The target is a phage protein from Paenibacillus, possibly just one domain of it: MRINKVPITLDRERSIVFDLNAFCALEEKFGSEKKAVEELATGSLKAVRTFLWAGLIHEDELLTEKQVGSMISAQNIQEIAEQLLLAASGSLPEAKTEAKN

The starting binder was an antibody Fv: VH: QVQLLQSGAELVRPGASVTLSCKASGYSITIYYMHWVKQTPVRGLDWIGAFILLIDLEASNQKVKGRAILTADKSSSTAYMELRSLTSEDSAVYYCTRLLAFTRPDVWGTGTTVTVSS VL: DVLMTQTPLSLPVSLGGQASISCRSSQSLQKFNGESNLEWYLQKPGQSPKLLIYKAKTLESGVPDRFSGSGSGTDFTLKISRVETEDLGVYYCFQYLGIRATFGGGTKLEIK

The predicted pose of the binder on its target:
Amino acid sequence: MRINKVPITLDRERSIVFDLNAFCALEEKFGSEKKAVEELATGSLKAVRTFLWAGLIHEDELLTEKQVGSMISAQNIQEIAEQLLLAASGSLPEAKTEAKN
Amino acid sequence: QVQLLQSGAELVRPGASVTLSCKASGYSITIYYMHWVKQTPVRGLDWIGAFILLIDLEASNQKVKGRAILTADKSSSTAYMELRSLTSEDSAVYYCTRLLAFTRPDVWGTGTTVTVSS
Amino acid sequence: DVLMTQTPLSLPVSLGGQASISCRSSQSLQKFNGESNLEWYLQKPGQSPKLLIYKAKTLESGVPDRFSGSGSGTDFTLKISRVETEDLGVYYCFQYLGIRATFGGGTKLEIK
Repeated sequence: MRINKVPITLDRERSIVFDLNAFCALEEKFGSEKKAVEELATGSLKAVRTFLWAGLIHEDELLTEKQVGSMISAQNIQEIAEQLLLAASGSLPEAKTEAKN
Repeated sequence: QVQLLQSGAELVRPGASVTLSCKASGYSITIYYMHWVKQTPVRGLDWIGAFILLIDLEASNQKVKGRAILTADKSSSTAYMELRSLTSEDSAVYYCTRLLAFTRPDVWGTGTTVTVSS
Repeated sequence: DVLMTQTPLSLPVSLGGQASISCRSSQSLQKFNGESNLEWYLQKPGQSPKLLIYKAKTLESGVPDRFSGSGSGTDFTLKISRVETEDLGVYYCFQYLGIRATFGGGTKLEIK
């Protein structure tokens, strides 16, 4: 698994990393990694906040989801969501199957 | 540069099936929805359906009622729409276009003309 | 699915004149933040649709300010203050909600 450290501008310059600790945190919140990714990809506001939080804890373990939520607004949520999806897809193991069934 | 290149014109008979392709270049298709849009002179643009590979999610409008099968292949970077049980009402230009969640269509394919005639 | 009703179907105008196109949705498109997921496209013959306005009111980069969008909830309007020849074509309103989307029936803008 390649760990991608992605810069992001929020309340200040921060970085997001989806390492094993981030995925474990997501698994605890959503029940599975698959379910977490599904919620993000379908546009859940809660999923955007929780993913951003999980990606930030490598730099700041004391952040709460509520604090992270205050960094997200109508003006930046689309850009944040895209960055989260890109970062998460770059860190996830790819399926071995070539073609869709 | 992001591009969507669609397959060439199709001439088919009523009752047959057709599979249209949309090859993406300049990005990974995994996290983007691929939408399919039908266009006729009378009805204009009409949304057919969409697919996203990341979560294997497909939706289509009621007019196609399960006749449309939307897929994609990551290794070839190609999205597909199979349309079954064709009638003359399916004669149209079909476009593919991409969206990310929370966003809008930003890249359109070149269009594929399908002609259904007996 | 959300039904999008667009009027008029054909809109003849004089060059330099004004144009107004209406779009109505069968249900509110307004999100909790007050924005509406409603877009306007222009399609010229032989070309793919081109985005003009998104979020009902926001001009896409490179679109002249003679275009404006207004409305919220279920009723939306596209206005062109000084029609030019490059503005001729078919205009569509478009909504999206999650994976699903709908176009209006289109309005052909043409010279009187």

Numbering is sequential along each chain. Binder residues are labelled VH or VL, and unlabelled residues belong to the target.

The site was a mostly helical, largely hydrophobic surface. In CDR-H1, VH I31 lay against L85 and L86, while VH Y32 and VH Y33 hydrogen-bonded to E82 and the A41 backbone, respectively. CDR-H2 covered V37, E38 and A41, CDR-H3 stretched from G43 and L45 across to L85, and VL F32 touched L45. All structures and binding outcomes here are predictions, with no measurements behind them.

## Mutant 1: VH Y32S and VH F51L

VH Y32 hydrogen-bonded to E82, whereas VH F51 had no consistent target contact. The mutant was predicted to bind far worse and gave no reliable pose. Serine was probably too short to replace the tyrosine, though the leucine may also have disturbed CDR-H2.

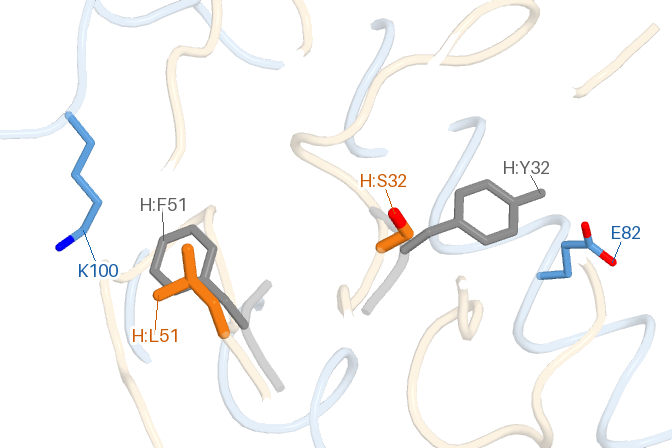
VH Y32S and VH F51L overlaid on the earlier pose near E82 and K100, with old side chains gray, new ones orange and target residues blue. Dashes in these pictures mark polar contacts in a single prediction; only those that persist from model to model count as bonds in the text.

## Mutant 2: VH T103S and VL N33Y

VH T103 only grazed Q78, as VL N33 did A74. Together the mutations were predicted to improve binding, and this became the working design. VH S103 settled against Q78, while VL Y33 lay over S73 and A74 and hydrogen-bonded to the I72 backbone. VH F102 and VL F32 also gained I77. The longer tyrosine plausibly extended the interface onto this target loop, but either mutation could have driven the gain.

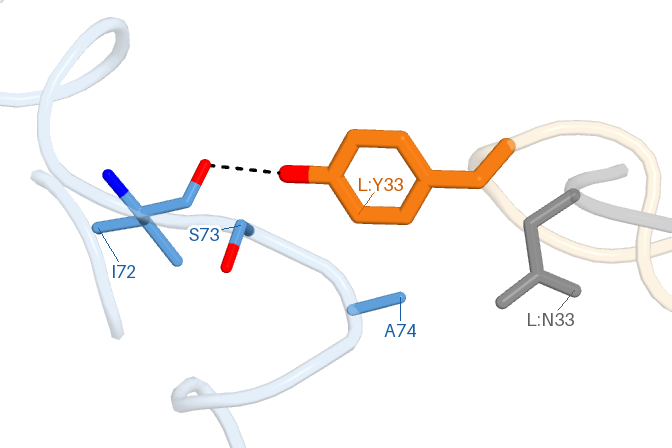
VL N33Y with I72, S73 and A74.

## Mutant 3: VH L100P

VH L100, in CDR-H3, rested against E82. Proline was computed to be unfavorable. It hardly reached E82, and its constrained backbone may also have distorted the start of the loop.

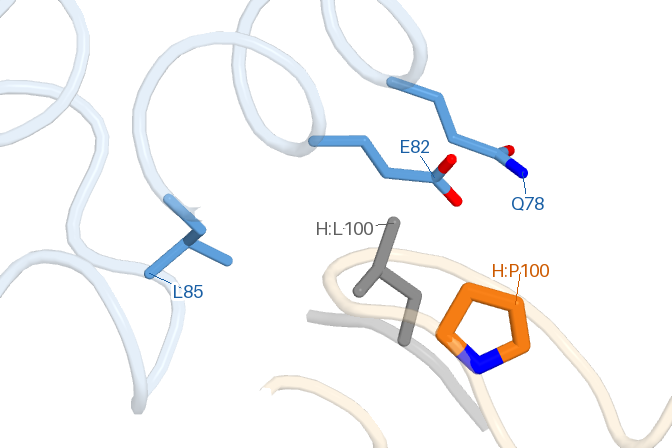
VH L100P with Q78, E82 and L85.

## Mutant 4: VH Y32D

This time the tyrosine that hydrogen-bonded to E82 was changed alone. The mutant was a much poorer predicted binder, with no dependable pose. Like serine, aspartate lacks the ring and reach of tyrosine, and it would also put negative charge near a glutamate.

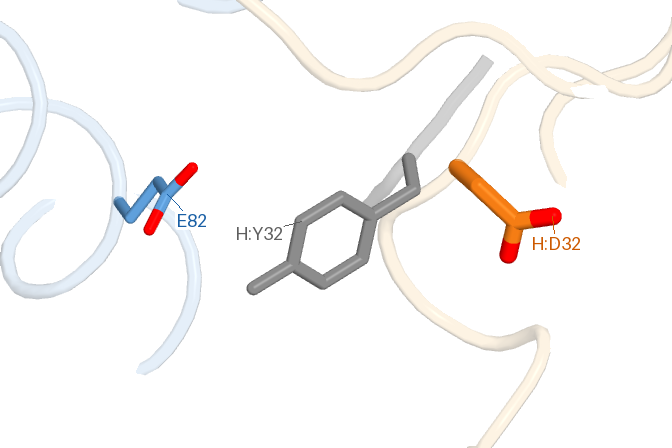
VH Y32D with E82.

## Mutant 5: VH F102L and VL F32Y

VH F102 touched G43, S44, L45, V48, I77 and A81, and VL F32 touched L45, A74 and I77. The pair was predicted to be about neutral, so the working design stayed. VH L102 kept G43 and I77 and added a backbone hydrogen bond to Q78, while VL Y32 kept only L45. The new bond may have offset the lost packing.

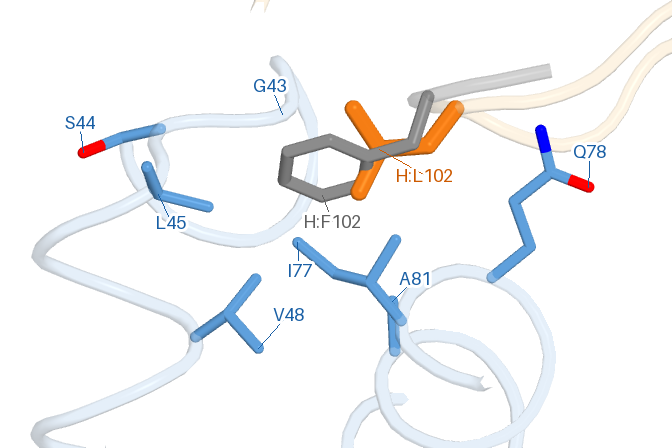
VH F102L with G43, S44, L45, V48, I77, Q78 and A81.

## Mutant 6: VH L100Y and VL Y33K

VH L100 contacted E82, and VL Y33 held the I72–A74 loop. The combination was predicted to impair binding. VH Y100 still met E82, but VL K33 touched only A74 and lacked the hydrogen bond, although VL F32 picked up S73. Either a bulky ring in CDR-H3 or a charge beside that uncharged loop could have been responsible.

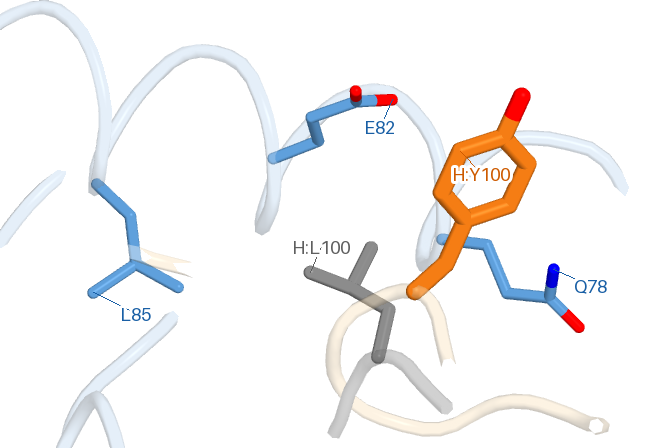
VH L100Y with Q78, E82 and L85.

## Mutant 7: VH L54Y

VH L54, in CDR-H2, sat against V37 and S89. Tyrosine was predicted to be strongly deleterious. Yet it kept both contacts, added L85 and L92, and hydrogen-bonded to the S89 backbone, while VH Y33 gained a bond to the T42 backbone. These contacts do not explain the result, though the ring may have been too large to fit without strain.

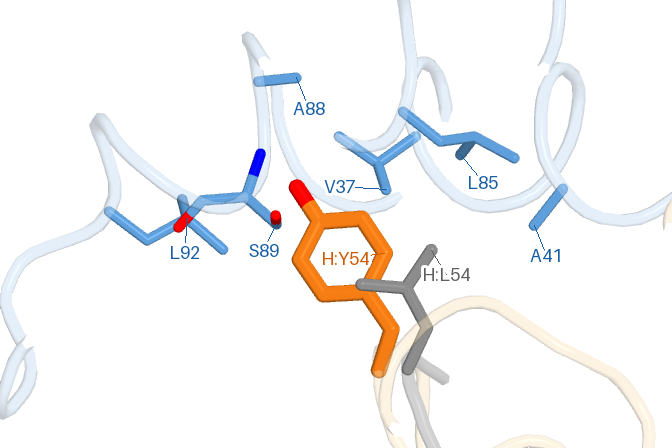
VH L54Y with V37, A41, L85, A88, S89 and L92.

## Mutant 8: VH T30I and VL Y33L

VH T30 had no regular target contact, while VL Y33 bonded to the I72 backbone and covered S73 and A74. Predicted binding was essentially unchanged, and neither mutation was kept. VH I30 just brushed S89, VL L33 just brushed A74, and VL F32 took over S73. The tyrosine's hydrogen bond therefore seemed dispensable, at least in this combination.

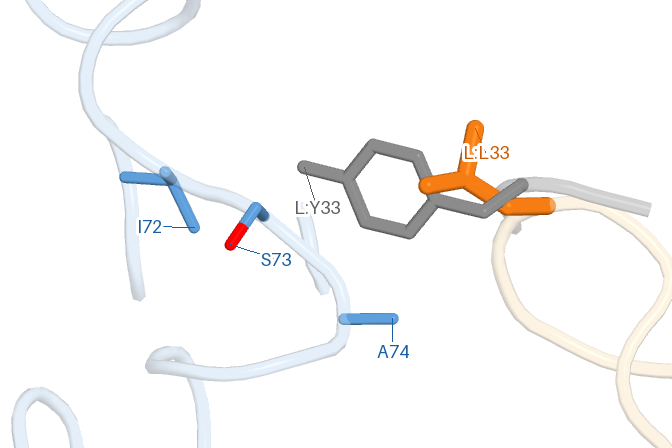
VL Y33L with I72, S73 and A74.

## Mutant 9: VH F102L

VH F102, which spanned the patch from G43 and L45 to I77 and A81, was now mutated alone. Leucine was computed to be roughly neutral and was not retained. It again touched G43 and I77 and made a backbone hydrogen bond to Q78. This patch apparently accepted either hydrophobic side chain, and comparison with mutant 5 suggested that VL F32Y had mattered little.

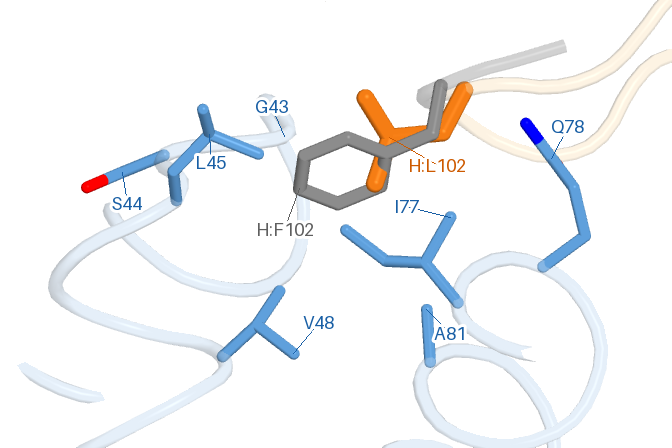
VH F102L with G43, S44, L45, V48, I77, Q78 and A81.

## Mutant 10: VH I31Y and VL F32I

VH I31 nestled against L85 and L86, and VL F32 against L45, A74 and I77. The mutant was predicted to bind much worse, and no convincing pose emerged. Tyrosine may have crowded the target leucines, or isoleucine may have covered too little of the L45 patch. The two effects could not be separated.

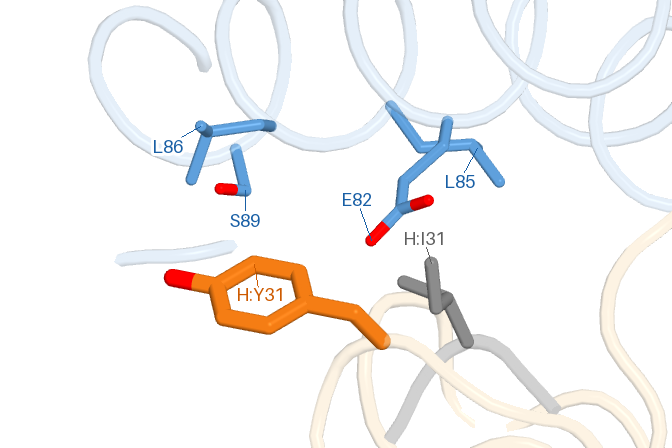
VH I31Y with E82, L85, L86 and S89.

## Mutant 11: VH S103W and VL Y33S

VH S103 lay against Q78, and VL Y33 against the I72–A74 loop. This pair was computed to be highly unfavorable and left the pose uncertain. Since VL Y33 had proved replaceable in mutant 8, crowding by tryptophan near Q78 is a reasonable suspicion, but serine's small size could also have counted.

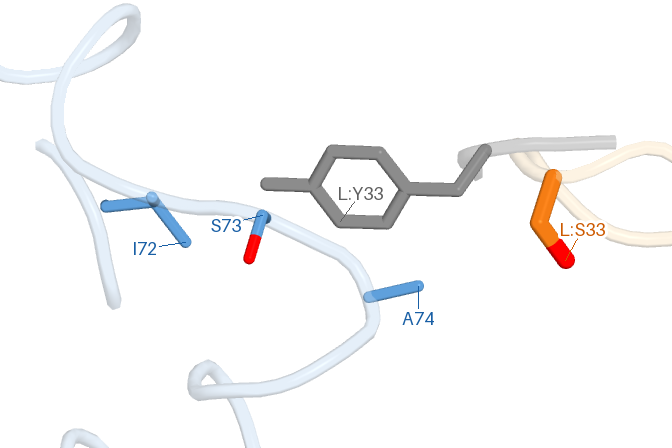
VL Y33S with I72, S73 and A74.

## Mutant 12: VH A101P and VH S103D

In CDR-H3, VH A101 made only glancing contact with L40, A41 and G43, and VH S103 touched Q78. The mutant was a better predicted binder and became the working design. VH P101 fitted against A41 and L85, and VH D103 stayed on Q78. Proline may have added nonpolar surface and stiffened the loop, while aspartate is a reasonable neighbor for a glutamine amide. Neither was tested alone.

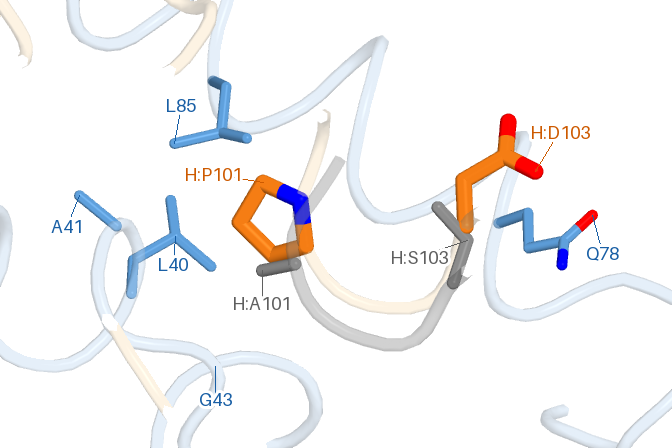
VH A101P and VH S103D with L40, A41, G43, Q78 and L85.

## Mutant 13: VH L54F and VH I55V

VH L54 touched V37 and S89, and VH I55 covered V37, E38 and A41. The mutations were predicted to impair binding severely. VH V55 kept the same partners and VH F54 added L85, A88 and L92, but VH Y33 lost its packing on A41. As with tyrosine, a ring at VH 54 may have fitted badly despite touching more.

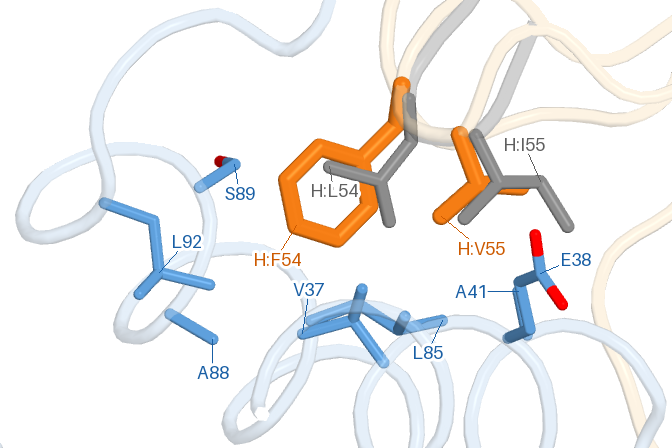
VH L54F and VH I55V with V37, E38, A41, L85, A88, S89 and L92.

## Mutant 14: VL I99Q

VL I99, in CDR-L3, had no persistent target contact. Glutamine there was predicted to be deleterious. It reached T42, but VH Y33 lost its packing on A41 and VH F102 lost L45. The isoleucine may have been supporting these VH loops.

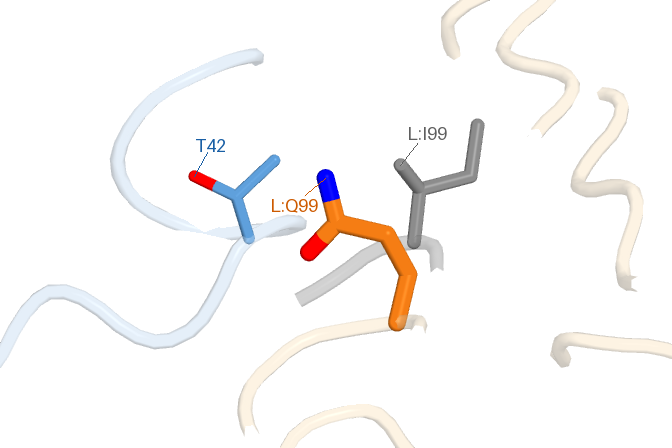
VL I99Q with T42.

## Mutant 15: VH L54F and VL L59R

VH L54 contacted V37 and S89, whereas VL L59, in CDR-L2, did not engage the target. The result was a far poorer predicted binder. VH F54 again spread onto L85, A88 and L92, and VL R59 found no partner. The ring was the likelier cause, although an indirect effect of arginine could not be excluded.

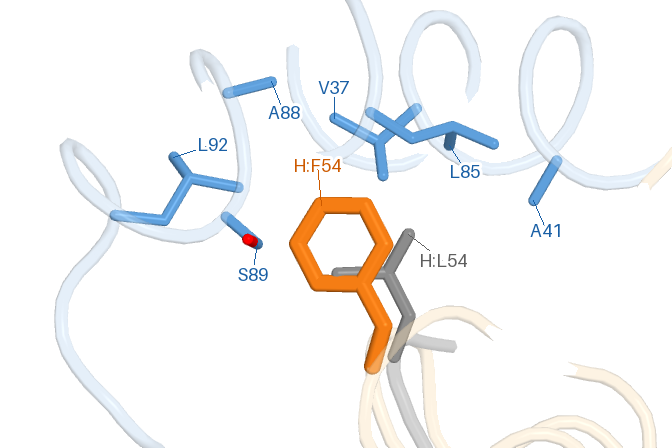
VH L54F with V37, A41, L85, A88, S89 and L92.

## Mutant 16: VH S28D and VH L100F

VH S28 made no lasting target contact, and VH L100 leaned on E82. Together the mutations were computed to be very unfavorable. VH D28 stayed off the target, while VH F100 touched Q78, A81, E82 and L85. Meanwhile VH Y33 lost packing on A41, VH P101 lost L85 and VH F102 lost Q78. The ring may have displaced its neighbors, though aspartate's share is unknown.

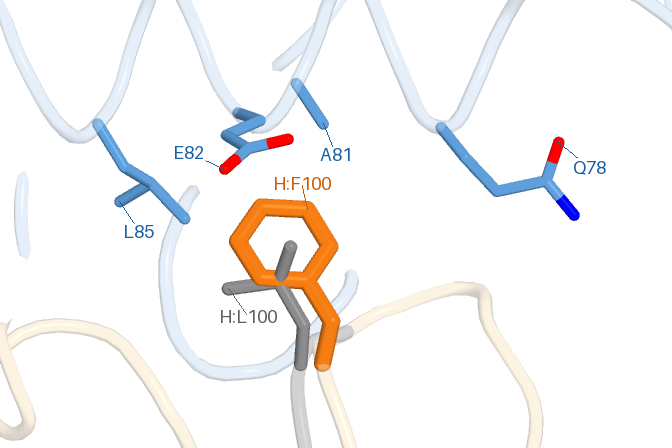
VH L100F with Q78, A81, E82 and L85.

## Mutant 17: VH Y33W

VH Y33 lay against A41 and hydrogen-bonded to its backbone. Tryptophan was predicted to be beneficial and joined the working design. It kept the hydrogen bond, presumably through its indole NH, but not the packing. VH Y32 and VH P101 gained packing on E82, while VH L100 lost E82 and VH P101 lost A41. The larger ring perhaps reseated the loops, but the contacts gave no clear explanation.

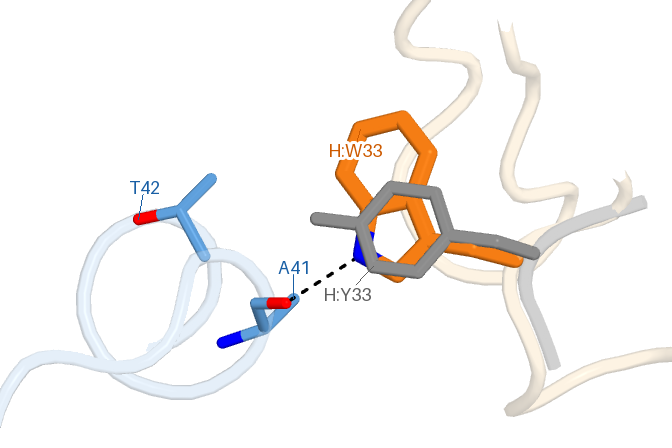
VH Y33W with A41 and T42.

## Mutant 18: VH L54F and VL I99Q

VH L54 still met V37 and S89, and VL I99 now touched T42. This mutant was predicted to bind far worse. VH F54 added L85, A88 and L92, VL Q99 kept T42, and VH W33 gained packing on A41. The contacts did not account for the loss, but both mutations had appeared in poorer predicted binders before.

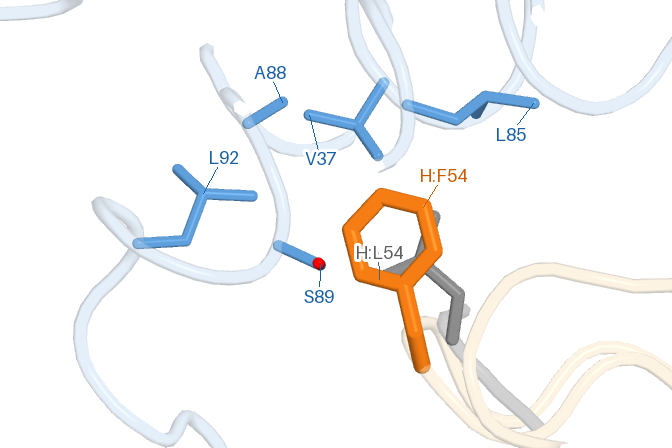
VH L54F with V37, L85, A88, S89 and L92.

## The best design and what the target wants

The best design was mutant 17: VH: QVQLLQSGAELVRPGASVTLSCKASGYSITIYWMHWVKQTPVRGLDWIGAFILLIDLEASNQKVKGRAILTADKSSSTAYMELRSLTSEDSAVYYCTRLLPFDRPDVWGTGTTVTVSS VL: DVLMTQTPLSLPVSLGGQASISCRSSQSLQKFYGESNLEWYLQKPGQSPKLLIYKAKTLESGVPDRFSGSGSGTDFTLKISRVETEDLGVYYCFQYLGIRATFGGGTKLEIK

Relative to the start, it carried VH Y33W, VH A101P, VH T103D and VL N33Y. It was predicted to bind far better, with moderate confidence in the modelled interface.

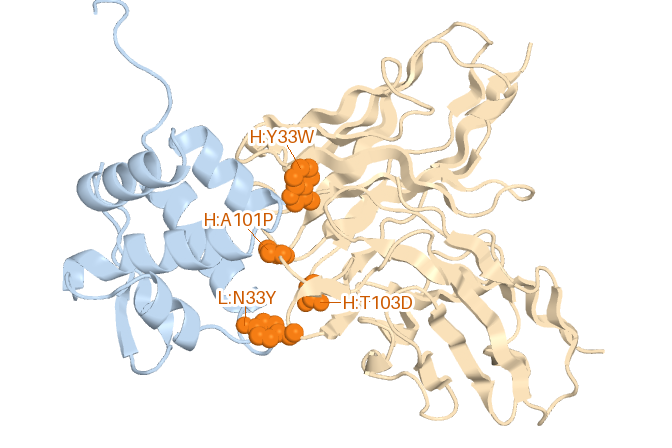
The final complex, with the target pale blue, the binder pale orange and side chains that differ from the start as orange spheres.

The predictions favor two hydrogen-bonding aromatics in CDR-H1: VH Y32 for E82 and VH W33 for the A41 backbone. Around them, they favor keeping aliphatic side chains, with VH I31 on L85 and L86, VH L54 and VH I55 on V37, and VL I99 near T42.

In CDR-H3, the favored pattern is leucine at VH 100, proline at VH 101 against E82 and L85, phenylalanine or leucine at VH 102 by G43 and I77, and a small polar residue such as aspartate at VH 103 beside Q78. VL F32 covers L45 and I77, and VL Y33 reaches the I72–A74 loop, though both showed some tolerance.

The predictions argue against short polar residues at VH 32, rings at VH 54, proline at VH 100 and glutamine at VL 99. Aromatics at VH 31, VH 100 and VH 103 are also suspect, but were seen only in double mutants. On this surface, a larger side chain that touched more of the target often came with poorer predicted binding.